# Nanobody mutations at a dihydroneopterin aldolase interface

Target, dihydroneopterin aldolase from Alphaproteobacteria (possibly a single domain): MTTRDRIFVRDFVLPAEIGIYGHEFGRTQKVRFNVTVELAGSTRGARDLTTVMSYDIVTDAIRAILARGHIQFVEMLAEEIADAVLADERAACVHVRVEKLEIIDGGVGVEIVRERRAPGG

Starting binder, a 122-residue nanobody (VHH): QVQLVESGGGLVQAGASLRLSCAASGSISGSSSEVMGWYRQAPGKQRELVAAIHLGNGATNYADSVKGRFTISRDRAKNMVYLQMNSLKPEDTAVYYCNFASFYGDVLISSWGQGTQVTVSS

Predicted complex (target, then binder):
Amino acid sequence: MTTRDRIFVRDFVLPAEIGIYGHEFGRTQKVRFNVTVELAGSTRGARDLTTVMSYDIVTDAIRAILARGHIQFVEMLAEEIADAVLADERAACVHVRVEKLEIIDGGVGVEIVRERRAPGG
Amino acid sequence: QVQLVESGGGLVQAGASLRLSCAASGSISGSSSEVMGWYRQAPGKQRELVAAIHLGNGATNYADSVKGRFTISRDRAKNMVYLQMNSLKPEDTAVYYCNFASFYGDVLISSWGQGTQVTVSS
Repeated sequence: MTTRDRIFVRDFVLPAEIGIYGHEFGRTQKVRFNVTVELAGSTRGARDLTTVMSYDIVTDAIRAILARGHIQFVEMLAEEIADAVLADERAACVHVRVEKLEIIDGGVGVEIVRERRAPGG
Repeated sequence: QVQLVESGGGLVQAGASLRLSCAASGSISGSSSEVMGWYRQAPGKQRELVAAIHLGNGATNYADSVKGRFTISRDRAKNMVYLQMNSLKPEDTAVYYCNFASFYGDVLISSWGQGTQVTVSS
């Protein structure tokens, strides 16, 4: 049995410079983030933040990636978020959904799942 | 407000190296949402990211066209960010700008330097 505890960020919305069409450059549009992190260790008995990965790591990574400027594709944004989260060794797997909210009355975007690669391999 | 001053640009021959410096002053907290970077703009082209460094954890990101040749680094004590540019090519010719950006809540704040010219002759 391989159960993993999870932390998550749900429905986090920020202005993002994103897209490939001319009218998307020089402006932001609302993007919604849903990120779930499967932890390598258990939260059972954890007493401080150094034992359990903070969801602040996820929200800060999203903010920092968006702060770098224009991103062409939602797929690229999702991959960068996943890579940033998996840089923390406490993260074993990450689920990332990125949705543009201004294309239709609803969301369009991408959802990816990425696992930490085994060392040496 | 964050203020940025670039230096180190100039005219060099292809294959040479340059090191750009960016001195940052003002309210920099070192939070994980703060990013500094180098961007460049060649005549008739849009400004593009060259390299960025996250001030919280030191993580870096590079444009594909400069990977392996350029290195971004920082000196936390002096609030300095550097761009080491090796194996320069004529297509690296551009005005290079230092940038600071961070979110305050849901608001993105960014500051730009004045730019420093890099010209690479063949």

The site comprised the target helix bearing Asp60, Arg63, Ala64, Leu66, Ala67 and Arg68, the strand residues Leu14 and Pro15, and neighbouring loops. Numbering is sequential along each chain, with no antibody scheme applied. All structures and changes in binding were computed, and none was measured. Each variant carried nanobody mutations and was compared with the current lead, initially the starting design.

## CDR loops facing the helix and strand

D106N reduced predicted binding. Asp106 in CDR3 had only grazed target Val13, Leu14 and Pro15, and the variant could not be placed confidently on the target. Such light contacts did not explain the cost of exchanging a carboxylate for an amide.

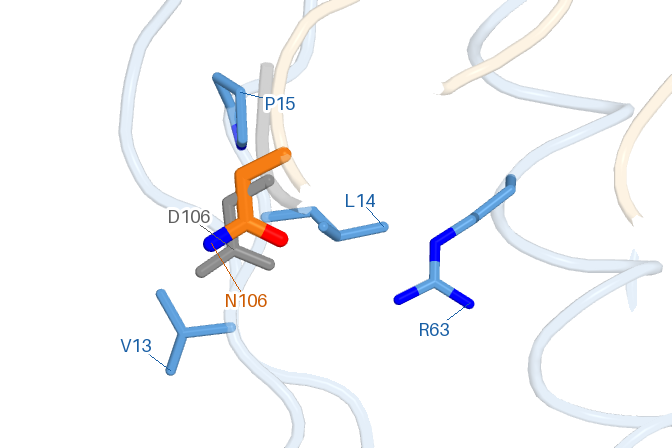
D106N near target Val13, Leu14, Pro15 and Arg63, with the old side chain in gray, the new one in orange and target residues in blue. The close-ups each come from a single predicted structure, whose polar contacts are dashed; the text goes by what most predictions agree on, which may be fewer bonds.

G105A was predicted to be strongly deleterious. Gly105 in CDR3 had lightly touched target Leu14 and Arg63, and adding a methyl group left no reliable model of the complex. The loop may have needed a backbone conformation that glycine adopts more easily than other residues.

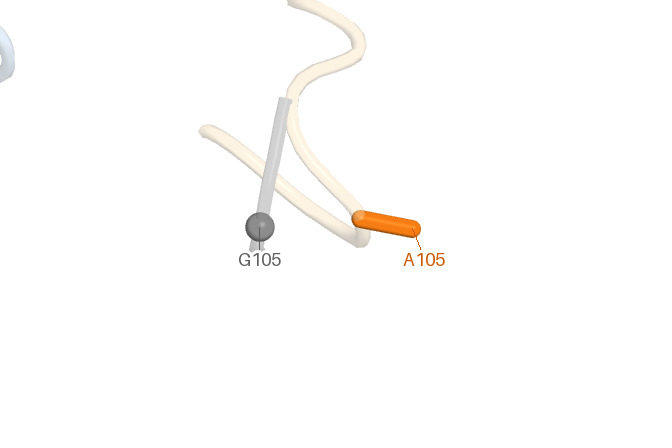
G105A, with no target residue close enough to be drawn.

With S32D, computed binding went down sharply. Ser32 in CDR1 had rested against target Asp60 and hydrogen-bonded to it. The variant's position was uncertain, but replacing a hydroxyl donor with a carboxylate plausibly set two negative charges against each other.

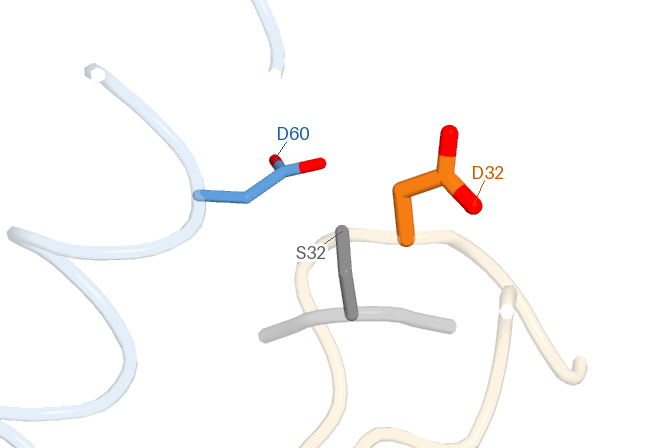
S32D beside target Asp60.

N61D decreased predicted affinity. Asn61 in CDR2 had packed against target Arg68. Aspartate might seem a natural partner for arginine, yet no dependable binding mode emerged, and the original contact offered no explanation.

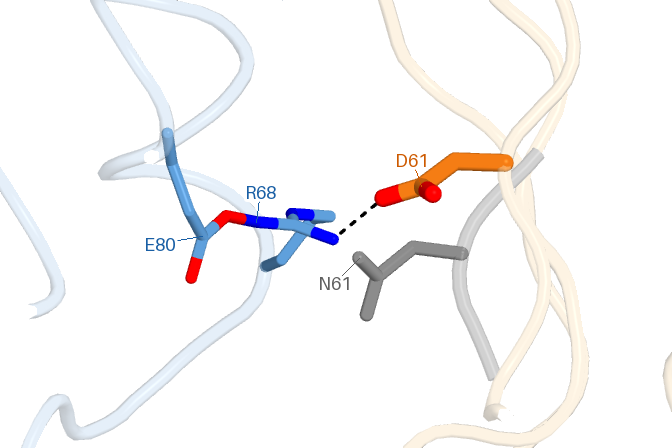
N61D with target Arg68 and Glu80.

G105R was predicted to diminish binding greatly, leaving the nanobody without a well-defined position. Since both small alanine and large, charged arginine had fared poorly here, the likely common cause was the loss of glycine itself.

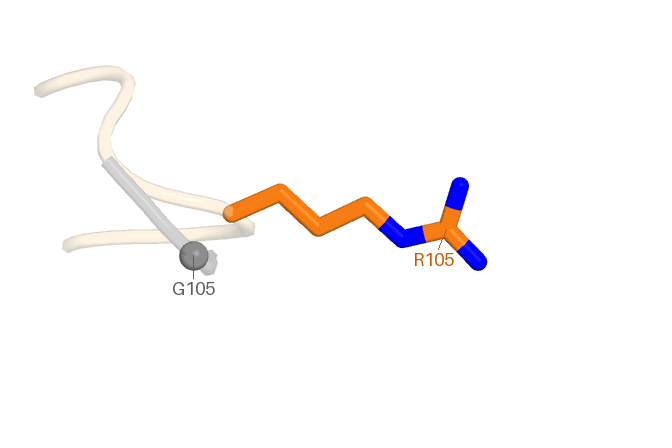
G105R, shown without target residues because none lay near enough.

Together, S33I and S102G greatly reduced predicted binding. Ser33 in CDR1 had packed against target Arg63, while Ser102 in CDR3 had just brushed target Ala67. The complex could not be modelled with confidence, and the loss could not be assigned to either mutation.

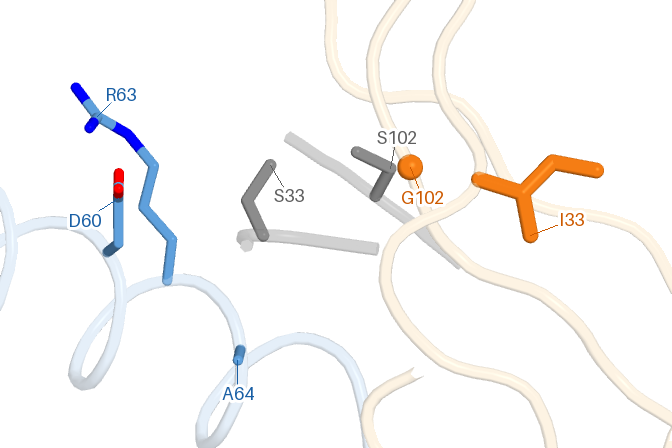
The S33I/S102G variant overlaid on the earlier design's pose, with target Asp60, Arg63 and Ala64.

S102D was predicted to be deleterious. It put a charge where serine had made only marginal contact with target Ala67, and the resulting pose was uncertain. A carboxylate may have been poorly accommodated near that nonpolar side chain. The starting design remained the current lead.

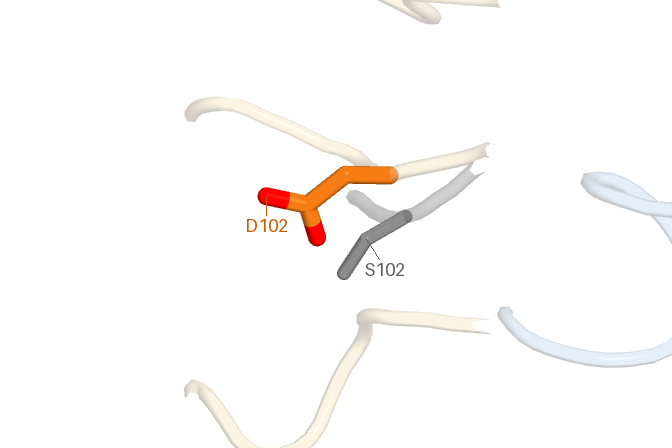
S102D, with no target residue within drawing range.

## CDR1 and CDR3 along the helix

The combination of S33K and S110R improved predicted binding and became the current lead. Ser110 in CDR3 had made no consistent contact. Arg110 packed against target Glu17, formed a salt bridge with it and hydrogen-bonded to the backbone of target Ala67, as suits a long side chain with a charged tip and several donors.

Lys33, by contrast, gave up serine's packing against target Arg63 and only skimmed target Asp60 and Ala67. Nanobody Ser32 also stopped packing against Asp60. The contacts pointed toward Arg110, although this variant did not separate the two mutations.

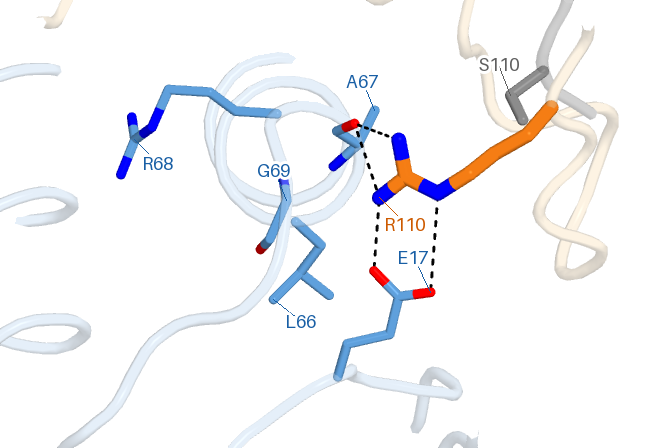
S110R with target Glu17, Leu66, Ala67, Arg68 and Gly69.

F103S caused a large decrease in predicted affinity. The Phe103 ring in CDR3 had lain against target Leu14, Pro15, Arg63 and Leu66, bridging strand and helix. Small, polar serine presumably could not cover this largely nonpolar patch, and no convincing complex was obtained.

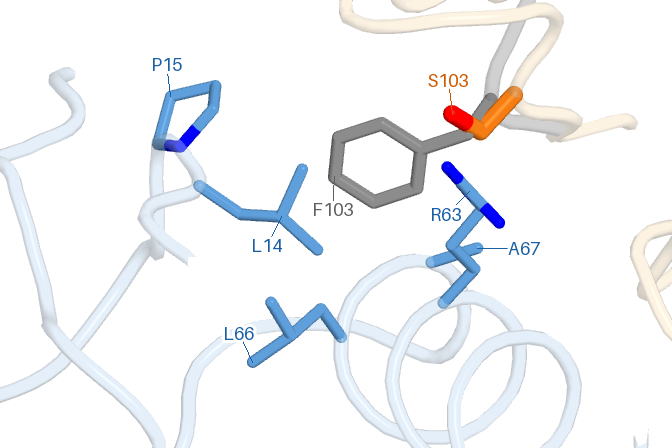
The F103S variant superposed on the earlier design's pose, with target Leu14, Pro15, Arg63, Leu66 and Ala67.

K33I was predicted to boost binding and was carried forward. Where lysine had made glancing contacts, Ile33 packed against target Asp60, Arg63 and Ala64, although nanobody His54 lost its packing against Ala64. A branched hydrocarbon probably fitted the alanine methyl and the aliphatic stem of the arginine better than a flexible cation did. The earlier S33I/S102G result had therefore not reflected a general intolerance of isoleucine here.

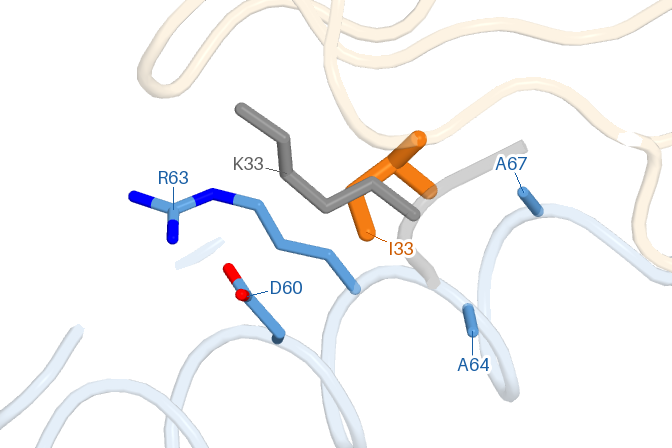
K33I with target Asp60, Arg63, Ala64 and Ala67.

Computed binding went up with A101G, which joined Ile33 and Arg110 in the current lead. Ala101 in CDR3 had packed against target Ala67, whereas glycine scarcely touched it, and nanobody Val35 regained packing against target Ala64. Removing the methyl group may have let the helix settle more favorably against the nanobody.

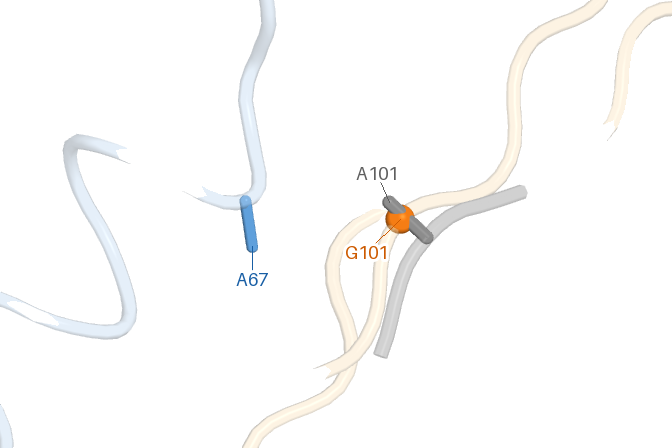
A101G opposite target Ala67.

## The strand patch and interface periphery

A52S with F103Y left predicted binding essentially unchanged, and the pair was not retained. Ser52 in CDR2 packed against target Arg68 as alanine had. Tyr103 kept the ring's contacts with target Leu14, Pro15, Arg63, Leu66 and Ala67 and added a hydrogen bond to the Pro15 backbone. That bond brought no net predicted gain in this pairing, perhaps because it replaced bonds to water.

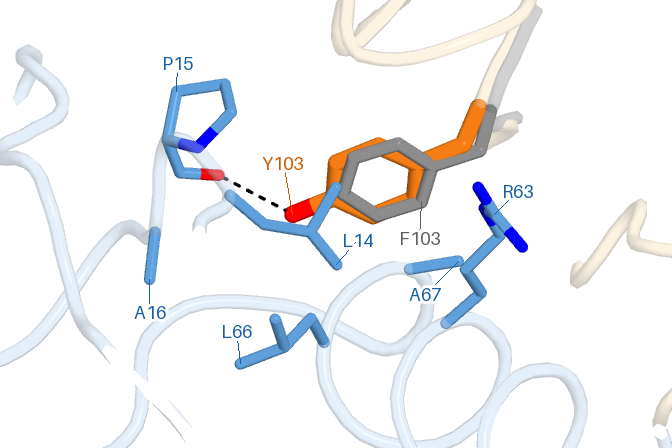
F103Y with target Leu14, Pro15, Ala16, Arg63, Leu66 and Ala67.

S102G alone was predicted to be neutral and was not adopted. Glycine, like serine, made only faint contact with target Ala67. Both mutations of the earlier S33I/S102G pair had now been tolerated, suggesting that its poor result depended on the starting background.

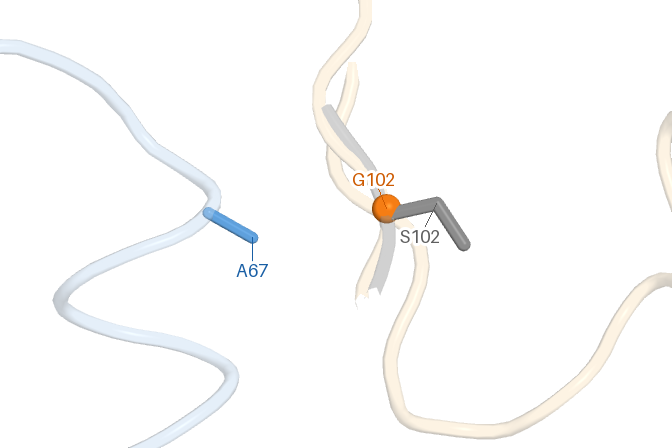
S102G near target Ala67.

When D106N was introduced into the current lead, predicted affinity was about the same, so Asp106 stayed. Aspartate had grazed target Leu14 and Pro15, while asparagine packed against Leu14 and hydrogen-bonded to target Arg63. The contrast with its effect on the starting design suggested that a better-anchored interface could absorb peripheral changes.

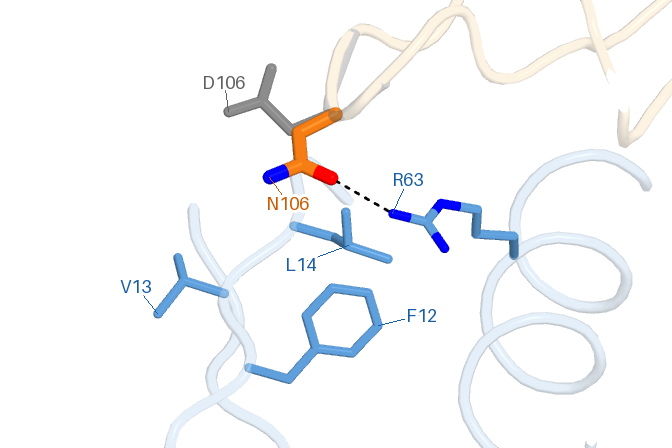
D106N with target Phe12, Val13, Leu14 and Arg63.

E34Q and A59N together left computed binding about level and were not kept. Neither position 34 in CDR1 nor position 59 in CDR2 engaged the target consistently, before or after mutation, which probably accounted for the lack of effect.

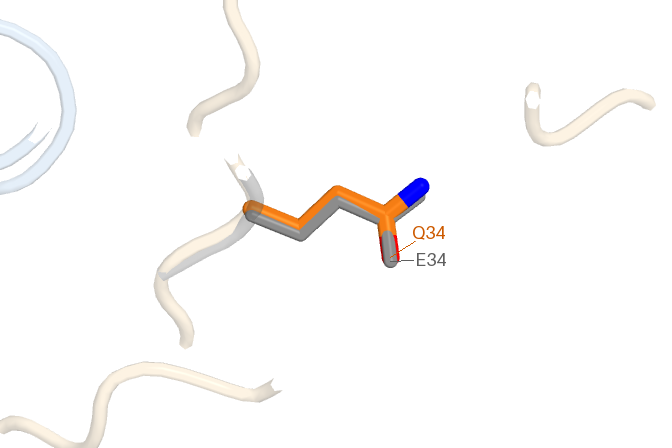
E34Q, with no target residue near enough to appear.

## Contacts around target Ala67

N99Q combined with G101F was predicted to be strongly deleterious. Asn99 in CDR3 had lightly touched target Ala67 and Arg68, and Gly101 had brushed Ala67. With both residues enlarged, the nanobody could not be positioned reliably. Crowding by phenylalanine would fit the earlier preference for glycine over alanine, but a contribution from Gln99 could not be excluded.

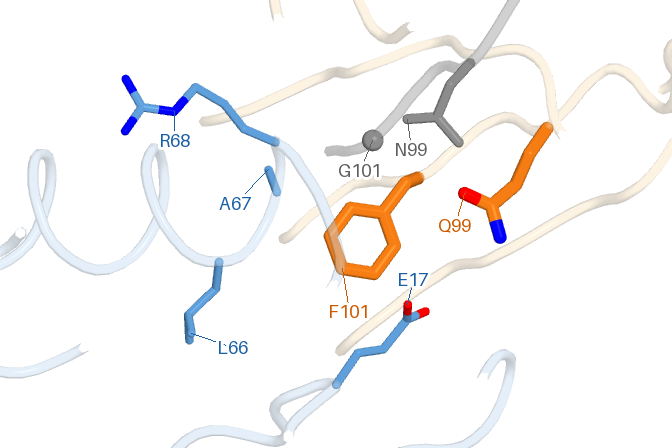
G101F and N99Q with target Glu17, Leu66, Ala67 and Arg68.

Predicted binding was effectively unchanged by I33V, and isoleucine was retained. Valine no longer packed against target Asp60 but still did so against Arg63 and Ala64, suggesting that these two were the more useful contacts for a branched nonpolar residue.

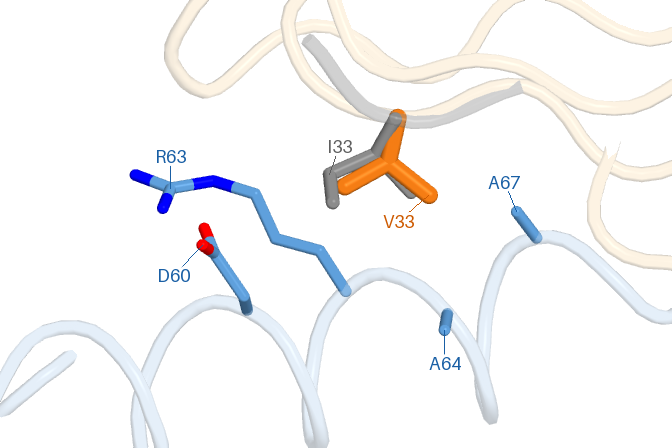
I33V with target Asp60, Arg63, Ala64 and Ala67.

R110Q greatly decreased predicted affinity. Arg110 had formed a salt bridge with target Glu17 and hydrogen bonds to the backbone of target Leu66 and Ala67. Shorter, uncharged glutamine merely skimmed Glu17 and the target segment from Leu66 to Gly69, and nanobody Leu108 lost its packing against Glu17.

New contacts did not compensate: framework Tyr39 packed against target Gly69, and framework Gln46 hydrogen-bonded to the backbone of target Ile20. This single mutation supported a central role for the arginine's charge and hydrogen-bond donors.

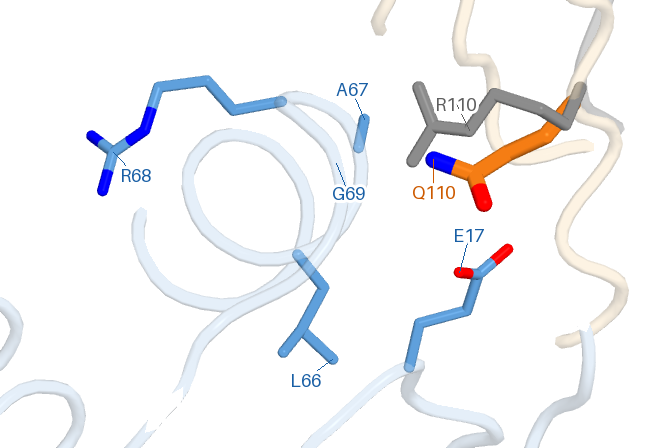
R110Q with target Glu17, Leu66, Ala67, Arg68 and Gly69.

## The interface as a whole

The best design carried S33I, A101G and S110R. Its predicted binding was greatly improved over the starting design, and its interface was modelled with confidence.

Final sequence: QVQLVESGGGLVQAGASLRLSCAASGSISGSSIEVMGWYRQAPGKQRELVAAIHLGNGATNYADSVKGRFTISRDRAKNMVYLQMNSLKPEDTAVYYCNFGSFYGDVLIRSWGQGTQVTVSS

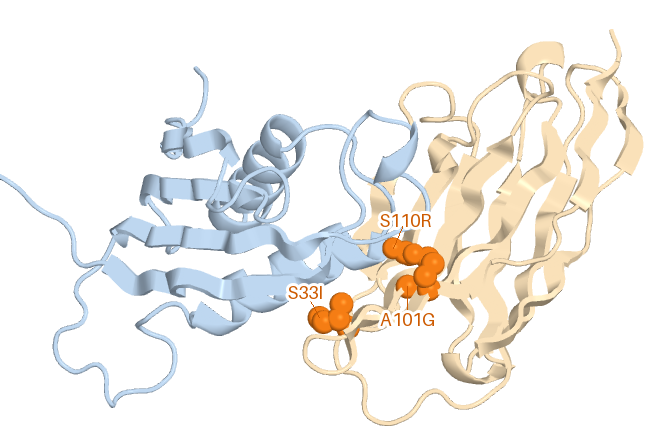
The whole final complex, with the target in pale blue, the nanobody in pale orange and side chains that differ from the start as orange spheres.

The predictions favored a binder with three main side-chain contacts on this target. Arginine at position 110 paired with target Glu17 and the backbone of Leu66 and Ala67. An aromatic ring at 103 covered target Leu14, Pro15, Arg63, Leu66 and Ala67. Isoleucine or valine at 33 packed against target Arg63 and Ala64.

Around these, nanobody Val35 lay along the helix and Leu108 against target Glu17. Nanobody Leu49, Ala52 and Asn61 packed against target Arg68, whose backbone hydrogen-bonded to nanobody Tyr39. Glycine was favored at 101, facing target Ala67, and at 105, where the backbone hydrogen-bonded to target Arg63.

The predictions argued against serine at 103, glutamine at 110 and enlarging 99 and 101 together. In the starting background, they also disfavored side chains at 105 and aspartate at 32, 61 or 102.